# Fitting a helical minibinder to a metal-transporting ATPase

The starting design is an 86-residue minibinder with three helices, and it has no well-defined position on its target, a sequence from the cadmium, zinc and cobalt-transporting ATPase. All structures and effects described here are computed, not measured.

Target sequence: MKKKFILEGLDCANCAAKMEKAINELDGVKEATVNFMTTKLVIDGEDEKMPTIIEEAEKIIKKIEPDTTMKKA

Starting design: SEEELEREVRNLFREMDEAAERYVEAKRKAKQGEGEEEAEEAEKEFNSKAKEFFKLYIKVDAAGSPRLMRMLKRHRRRIRRLVEAN

The two are predicted to dock like this:
Amino acid sequence: MKKKFILEGLDCANCAAKMEKAINELDGVKEATVNFMTTKLVIDGEDEKMPTIIEEAEKIIKKIEPDTTMKKA
Amino acid sequence: SEEELEREVRNLFREMDEAAERYVEAKRKAKQGEGEEEAEEAEKEFNSKAKEFFKLYIKVDAAGSPRLMRMLKRHRRRIRRLVEAN
């Protein structure tokens, strides 16, 4: 399943690259993309693991950039 | 050089403006039931330019040019307002 989010406050391109890489490494993630221009995050992952993937993705984003908030698109 | 980098930045701004305007217009028509395939193509081109912007942003950041960085940040905000308002 695919889930879409907005990364509010994402203003650091290197941070965006780190977030994308780390989220792609999560168990059950098939593909994750961060569009730095629109601040959209799209996660494609296994249905059963999606709640855990989202929770872990939020932790990753907060660790890399505390001022960035993950919101549902 | 910074002059070459500025030329890249300005060229990309022009291309991004064109892609964003086409995307916004195509989205509006698709909401009216016209040209969904054209909206998908415009989105693909806009996203391709967004990826180029991302790479150039990192390149400018590494070069340490505060002036070019301010130009990039201002342009990003403008494009986001345009695309998000539609």

Each step mutates the best design so far. Mutations are always in the binder, and target residues are labelled as such.

## The surfaces of helices 2 and 3

In step 1, the Asn47→Gln/Tyr57→Trp/Arg76→His change seems to hurt predicted binding. It lengthens an amide and enlarges an aromatic ring on helix 2, and replaces a long cation on helix 3 with a mostly neutral ring. Neither design can be placed reliably on the target, so contacts cannot explain the loss. The starting design stays.

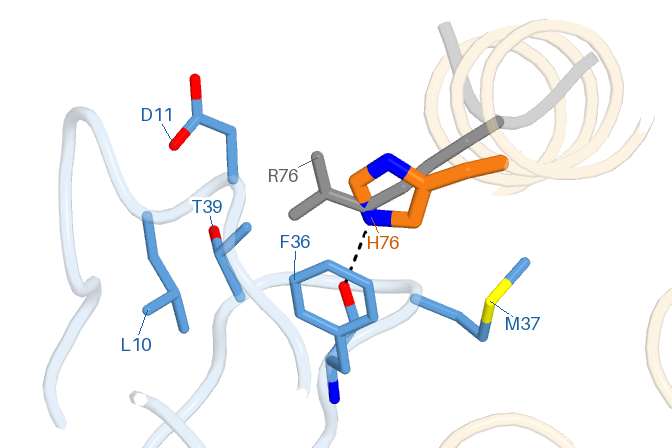
Arg76→His, with the old side chain in gray, the new one in orange, and target Leu10, Asp11, Phe36, Met37 and Thr39 in blue. Dashes in these pictures mark polar contacts in a single prediction; the discussion ignores those that don't recur across predictions.

For the Glu84→Met variant of step 2, the predicted affinity improves. The binder now takes up a definite position, with Met84 on helix 3 resting against target Thr38. A flexible, nonpolar side chain plausibly suits the methyl group of threonine better than a carboxylate, which is costly to draw out of water. Met84 is carried forward.

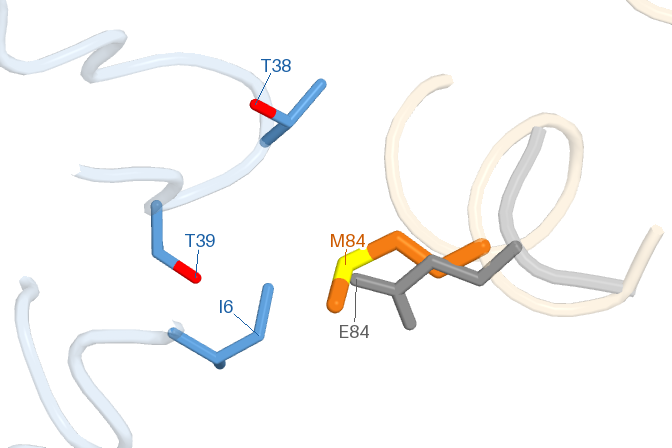
Glu84→Met with target Ile6, Thr38 and Thr39.

Step 3 puts Phe46→Tyr/Arg76→Phe on the binder, and modelled binding is down against the best design so far. Beforehand, Phe46 lies against target Met37 and Thr38. Arg76 forms a salt bridge with target Asp11, hydrogen bonds to the backbone of target Leu10 and Phe36, and leans on target Phe36 and Met37. The variant has no settled position and is discarded. Phenylalanine can make none of arginine's polar bonds, a likely cost, although the new hydroxyl at position 46 may also contribute.

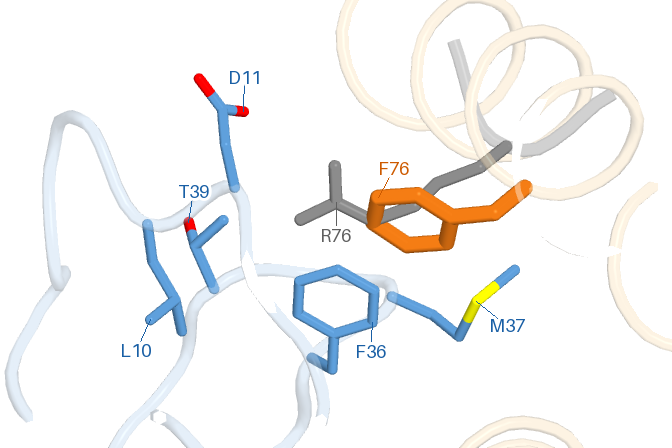
Arg76→Phe with target Leu10, Asp11, Phe36 and Met37.

When introduced in step 4, Lys73→Ile is predicted to impair binding. Lys73, on helix 3, makes no lasting contact with the target, yet the binder's placement becomes uncertain without it. The contacts offer no explanation, and the lysine stays.

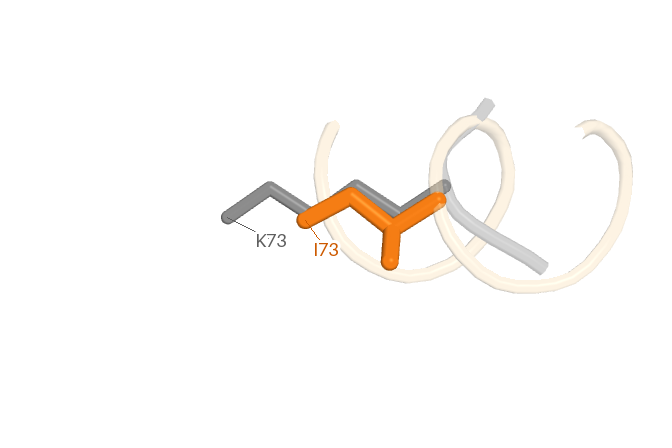
Lys73→Ile, with no target residue near enough to draw.

## Around target Phe36 and Thr38

In step 5, the Lys51→Arg/Phe54→Ala/Tyr57→Trp change seems to help predicted binding greatly. All three positions lie on helix 2. Lys51 has no steady partner, whereas Arg51 forms a salt bridge with target Glu20. Phe54 touches target Ala13, Ala17 and Phe36, and of these the small Ala54 keeps only the last. Trp57 covers target Ala13 and Phe36 as tyrosine does, but with a broader ring. Elsewhere, binder Ile58 gains contact with target Asn14, while binder Phe46 leaves target Met37.

One reading is that removing bulk at position 54 lets the helix settle so that its neighbours engage, but no mutation can be credited alone. Trp57 also appears in the losing variant of step 1, a reminder that a group's result need not describe each member. All three mutations are kept.

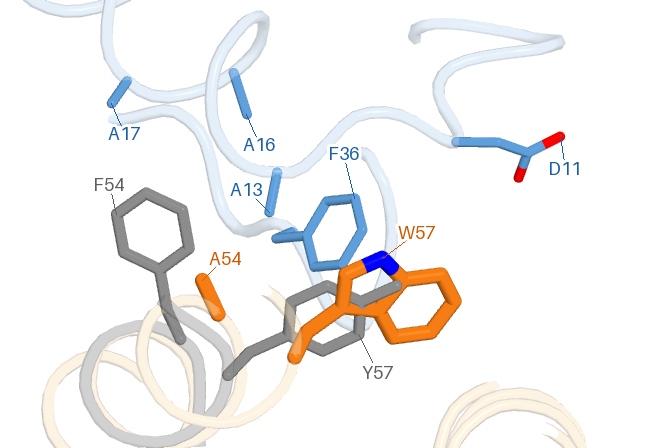
Tyr57→Trp and Phe54→Ala with target Ala13, Ala17 and Phe36.

For the Glu43→Ser/Arg80→Glu variant of step 6, the computed affinity declines. Glu43 on helix 2 just reaches target Lys40, and serine loses that contact. Arg80 on helix 3 lies along target Thr38, whereas glutamate only grazes target Met37, Thr38 and Thr39. Looser packing, the loss of a complementary charge, or both may be responsible. Neither mutation is kept.

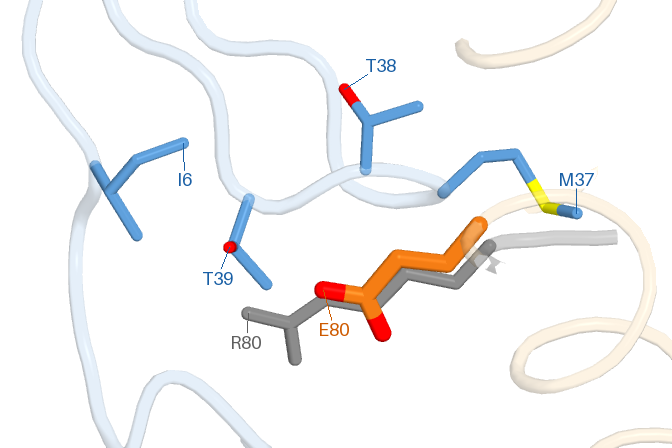
Arg80→Glu with target Met37, Thr38 and Thr39.

Step 7 puts Ala54→Tyr on the binder, and predicted binding falls sharply. Alanine fits against target Phe36, but with tyrosine no reliable arrangement emerges. This single mutation supports the inference that the interface, as it now sits, has little room for a ring here. Ala54 stays.

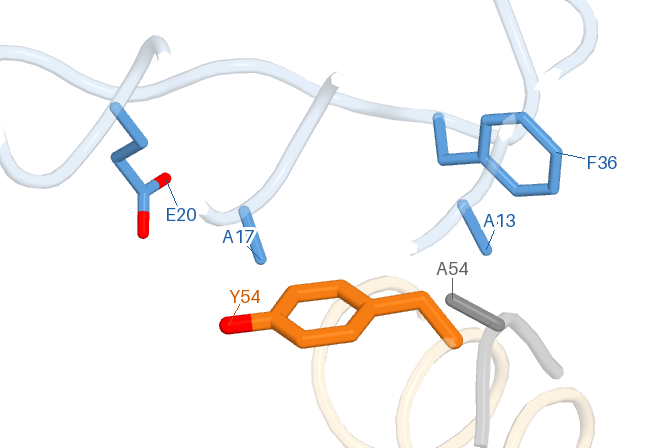
Ala54→Tyr with target Ala13, Ala17, Glu20 and Phe36.

When introduced in step 8, Trp57→Ile/Ile58→Leu greatly impairs modelled binding. Ile57 still touches target Ala13 and Phe36, though isoleucine offers much less surface than an indole ring. Leu58 keeps target Asn14 but loses target Ala13, and binder Phe53 parts from target Phe36. The pair appears to thin the nonpolar cover over this patch, and it is dropped.

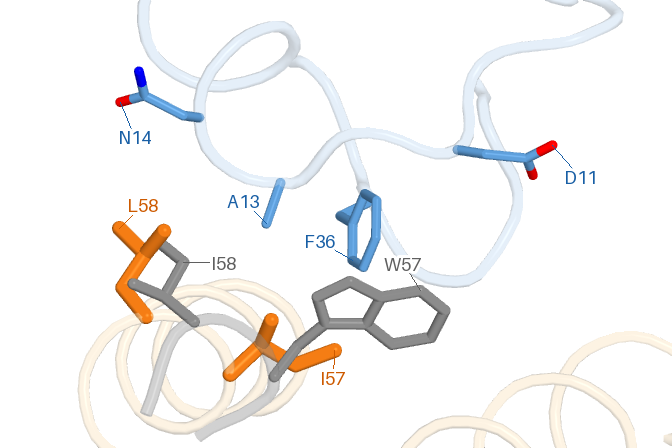
Trp57→Ile and Ile58→Leu with target Ala13, Asn14 and Phe36.

## Target Met37 and its surroundings

In step 9, the Phe53→Tyr/Ile79→Gln change seems to hurt predicted binding. Position 53 still meets target Phe36 and Met37, and position 79 still meets target Met37, but binder Ala50 loses contact with that methionine. Both mutations bring polar groups to a hydrophobic stretch of loop, where they may shed water without gaining hydrogen bonds in return. Phe53 and Ile79 remain.

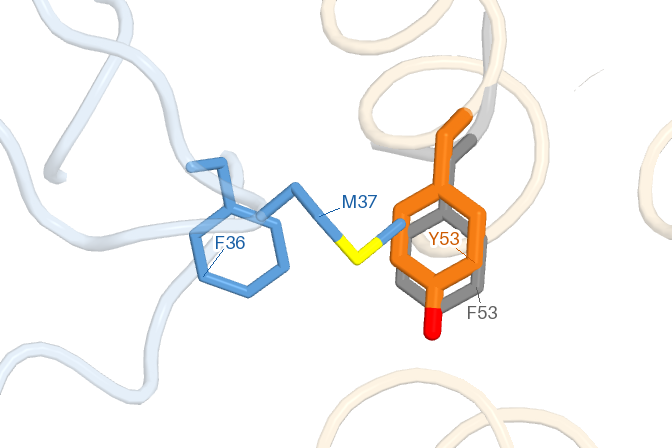
Phe53→Tyr with target Phe36 and Met37.

For the Ala50→Ser/Arg76→Gln/Met84→Phe variant of step 10, the predicted affinity declines steeply. Ser50 keeps alanine's contact with target Met37 and adds hydrogen bonds to target Asn35 and the backbone of target Phe36 and Met37. Phe84 touches target Ile6 and Thr38, as Met84 does at this stage. Gln76 still contacts target Met37 and bonds to the backbone of target Phe36, but no longer packs against the latter. It also loses the bond to target Leu10 and the salt bridge with target Asp11.

Losing arginine's charge and reach is a plausible cause, though this step does not isolate it. New hydrogen bonds evidently do not guarantee a better design, and the variant is set aside.

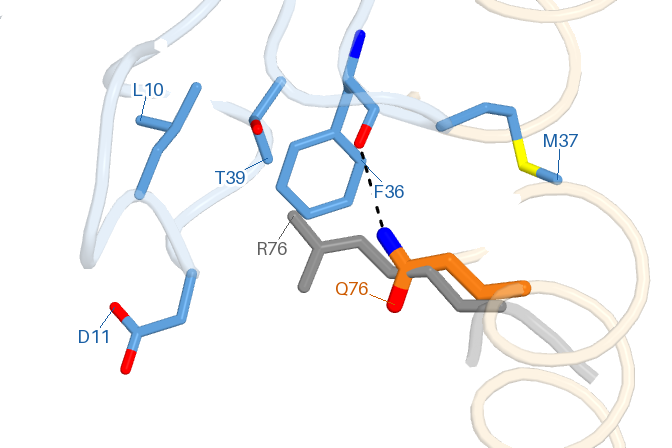
Arg76→Gln with target Leu10, Asp11, Phe36 and Met37.

Step 11 puts Met16→Trp/Arg76→Leu on the binder, and computed binding is far below that of the best design so far. The binder no longer finds a definite position. Leucine cannot reproduce arginine's salt bridge or backbone bonds, and tryptophan may crowd the spot where Met16, on helix 1, meets target Met37. Both mutations are rejected.

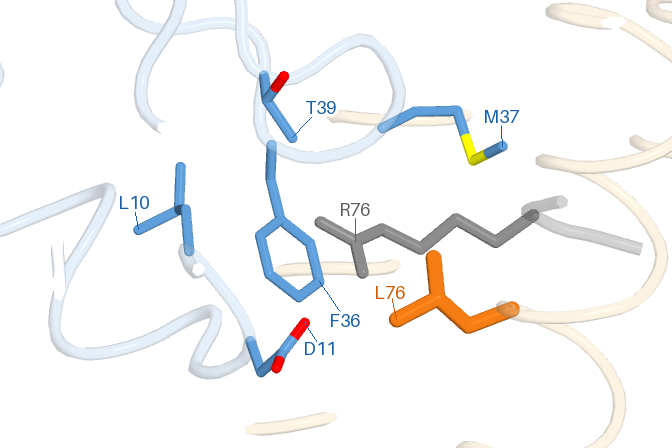
Arg76→Leu with target Leu10, Asp11, Phe36 and Met37.

## The rim of the interface and beyond

When introduced in step 12, Arg51→Leu/Ile58→Met/Arg80→Gly is expected to impair binding. Met58 preserves isoleucine's contacts with target Ala13 and Asn14. Leu51, however, gives up the salt bridge with target Glu20, and Gly80 trades packing against target Thr38 for a glancing contact with target Met37. Either loss could matter, as could glycine's tendency to loosen a helix. None of the three is kept.

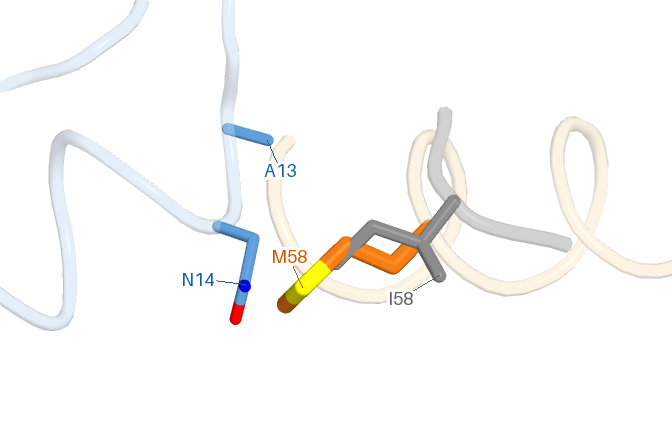
Ile58→Met with target Ala13 and Asn14.

In step 13, the Glu8→Ala/Pro66→Arg change seems to help predicted binding. Neither position 8 on helix 1 nor position 66 on helix 3 has a steady target partner before or after, so contacts do not account for the gain. An indirect effect, through helix stability or a more positive net charge, is possible. Both mutations are carried forward.

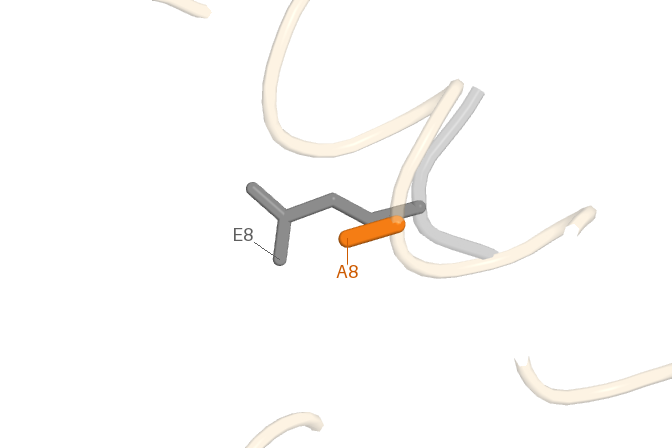
Glu8→Ala, with no target residue near enough to draw.

For the Gln32→Arg variant of step 14, the predicted affinity holds roughly steady. Neither side chain engages the target from this site on helix 1, and added positive charge brings no clear benefit here. Gln32 stays.

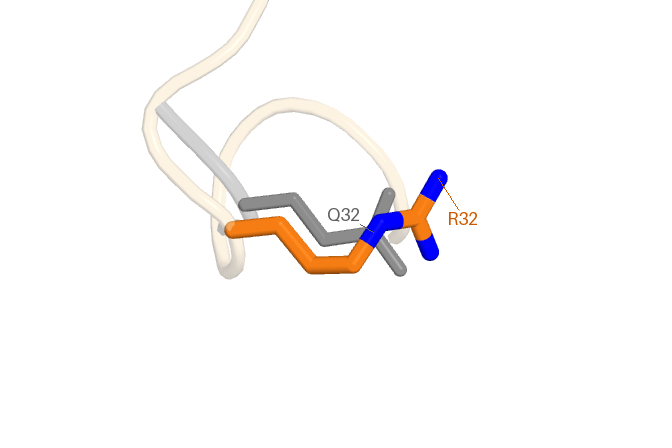
Gln32→Arg, with no target residue near enough to draw.

## Packing along the target's Phe36–Thr38 loop

Step 15 puts Ala50→Lys/Arg51→Met/Met84→Ile on the binder, and modelled binding drops a long way. The variant cannot be placed with confidence, so only the old contacts offer clues. Lysine brings length and charge where Ala50 sits against target Met37. Methionine cannot replace the salt bridge from Arg51 to target Glu20, and branched isoleucine may fit target Ile6 and Thr38 differently from Met84. The variant is discarded.

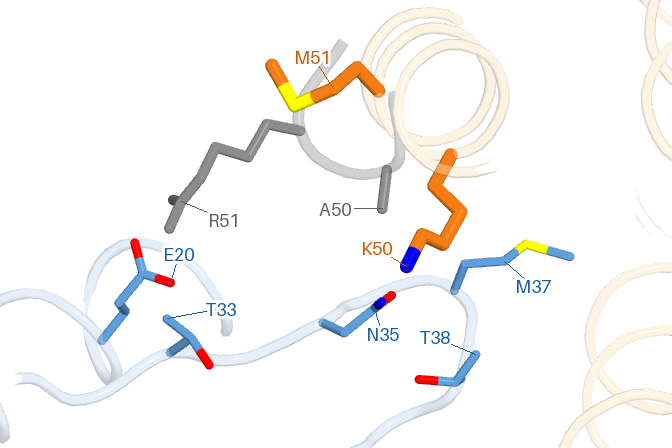
Ala50→Lys and Arg51→Met with target Glu20, Asn35 and Met37.

When introduced in step 16, Arg51→Lys/Ala54→Trp/Ile79→Leu severely impairs predicted binding and leaves the complex ill defined. Tryptophan beside target Phe36 probably crowds the site, in keeping with the tyrosine result of step 7. Lysine may also pair less well with target Glu20, and leucine reshapes the surface offered to target Met37. None is retained.

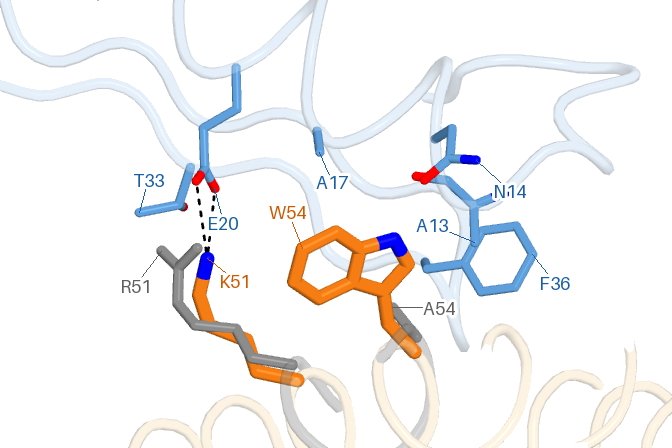
Ala54→Trp and Arg51→Lys with target Ala13, Ala17, Glu20 and Phe36.

In step 17, the Met16→Phe/Phe46→Leu/Ile79→Val change seems to hurt predicted binding badly. Positions 16 and 79 both stay in touch with target Met37, but Leu46 loses phenylalanine's contact with target Thr38 and only brushes target Asn35. Binder Arg80 also loses a hydrogen bond to the backbone of target Met37, and binder Met84 leaves target Thr38. Every replacement is hydrophobic, which suggests that shape matters here as well as nonpolar character. The set is dropped.

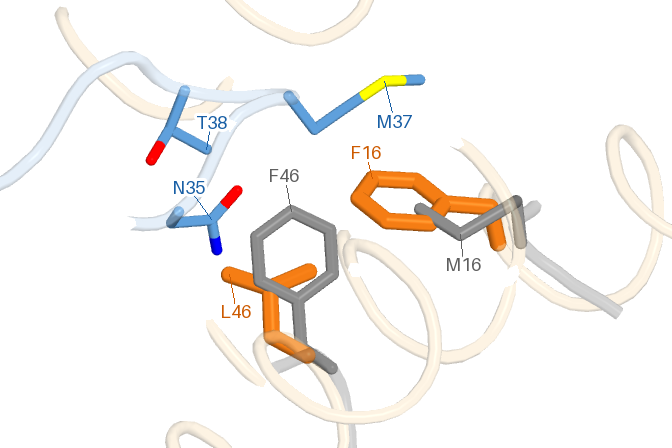
Phe46→Leu and Met16→Phe with target Asn35, Met37 and Thr38.

For the Trp57→Leu/Ile79→Phe variant of step 18, the computed affinity declines sharply, and no dependable placement remains. Leucine removes the broad ring over target Ala13 and Phe36, echoing step 8, while phenylalanine may overfill the space beside target Met37. The two effects cannot be separated, and neither mutation is kept.

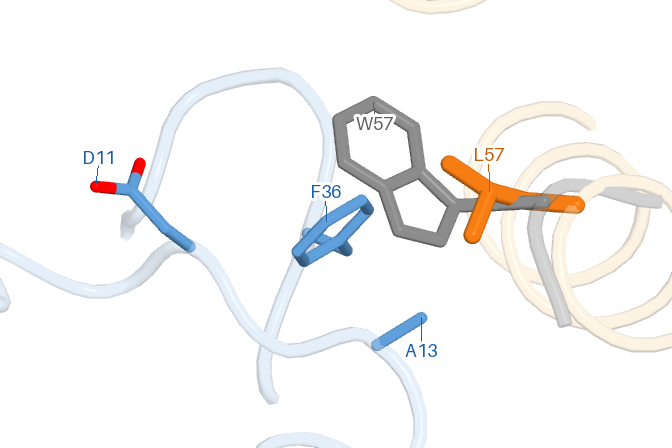
Trp57→Leu with target Asp11, Ala13 and Phe36.

Step 19 puts Met16→Ala/Val83→Ala on the binder, and predicted binding is up against the best design so far. Ala16 still contacts target Met37. On helix 3, Ala83 only skims target Thr38, where valine rests more fully, and Met84 loses that contact. Meanwhile, binder Tyr23 on helix 1 gains a hydrogen bond to target Lys40. Smaller side chains may allow a shift that brings this pair together. Both mutations are kept.

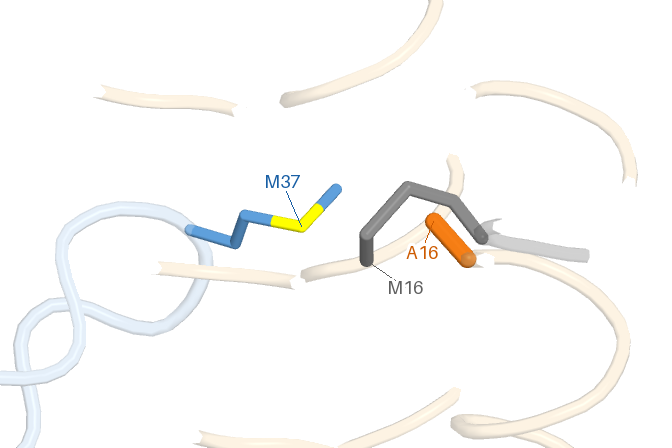
Met16→Ala with target Met37.

## The whole interface

The design from step 19 is the best overall. It carries Glu8→Ala/Met16→Ala/Lys51→Arg/Phe54→Ala/Tyr57→Trp/Pro66→Arg/Val83→Ala/Glu84→Met, has a well-defined modelled interface, and is predicted to bind far better than the starting design.

Final design: SEEELERAVRNLFREADEAAERYVEAKRKAKQGEGEEEAEEAEKEFNSKAREFAKLWIKVDAAGSRRLMRMLKRHRRRIRRLAMAN

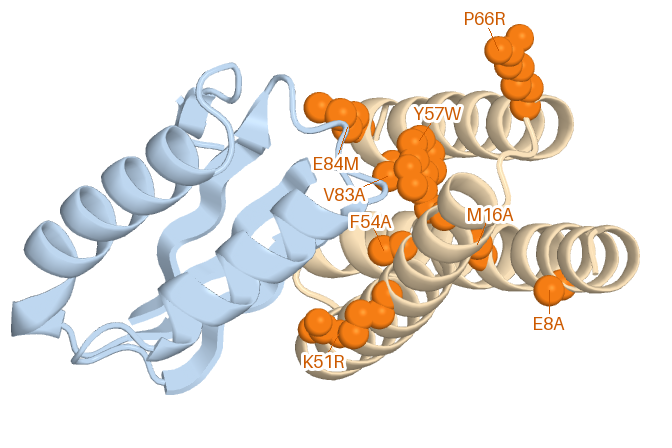
The final complex, with the target in pale blue, the binder in pale orange, and side chains that differ from the start as orange spheres.

The predictions favor a binder that surrounds target Phe36, Met37 and Thr38 with closely fitted, largely nonpolar surface. Aromatic rings serve at binder positions 46, 53 and 57, with Trp57 also covering target Ala13. Ile79 lies against target Met37, Arg80 against target Thr38, and Ile58 against target Ala13 and Asn14. Among these larger residues, small ones are favored at positions 16, 50 and 54, although only position 54 is tested alone.

Around this core, the predictions favor matched polar partners. Arg76 engages target Asp11 and the nearby backbone, and every variant that replaces it fares worse, always in company with other mutations. Arg51 pairs with target Glu20, Asn47 bonds to target Asn35, and Glu43 and Tyr23 share target Lys40.

The changes to avoid, on this computed evidence, are added bulk at positions 16, 50 and 54, aliphatic replacements for the rings at 46 and 57, polar groups at 53 and 79, and removal of the arginines at 51, 76 and 80.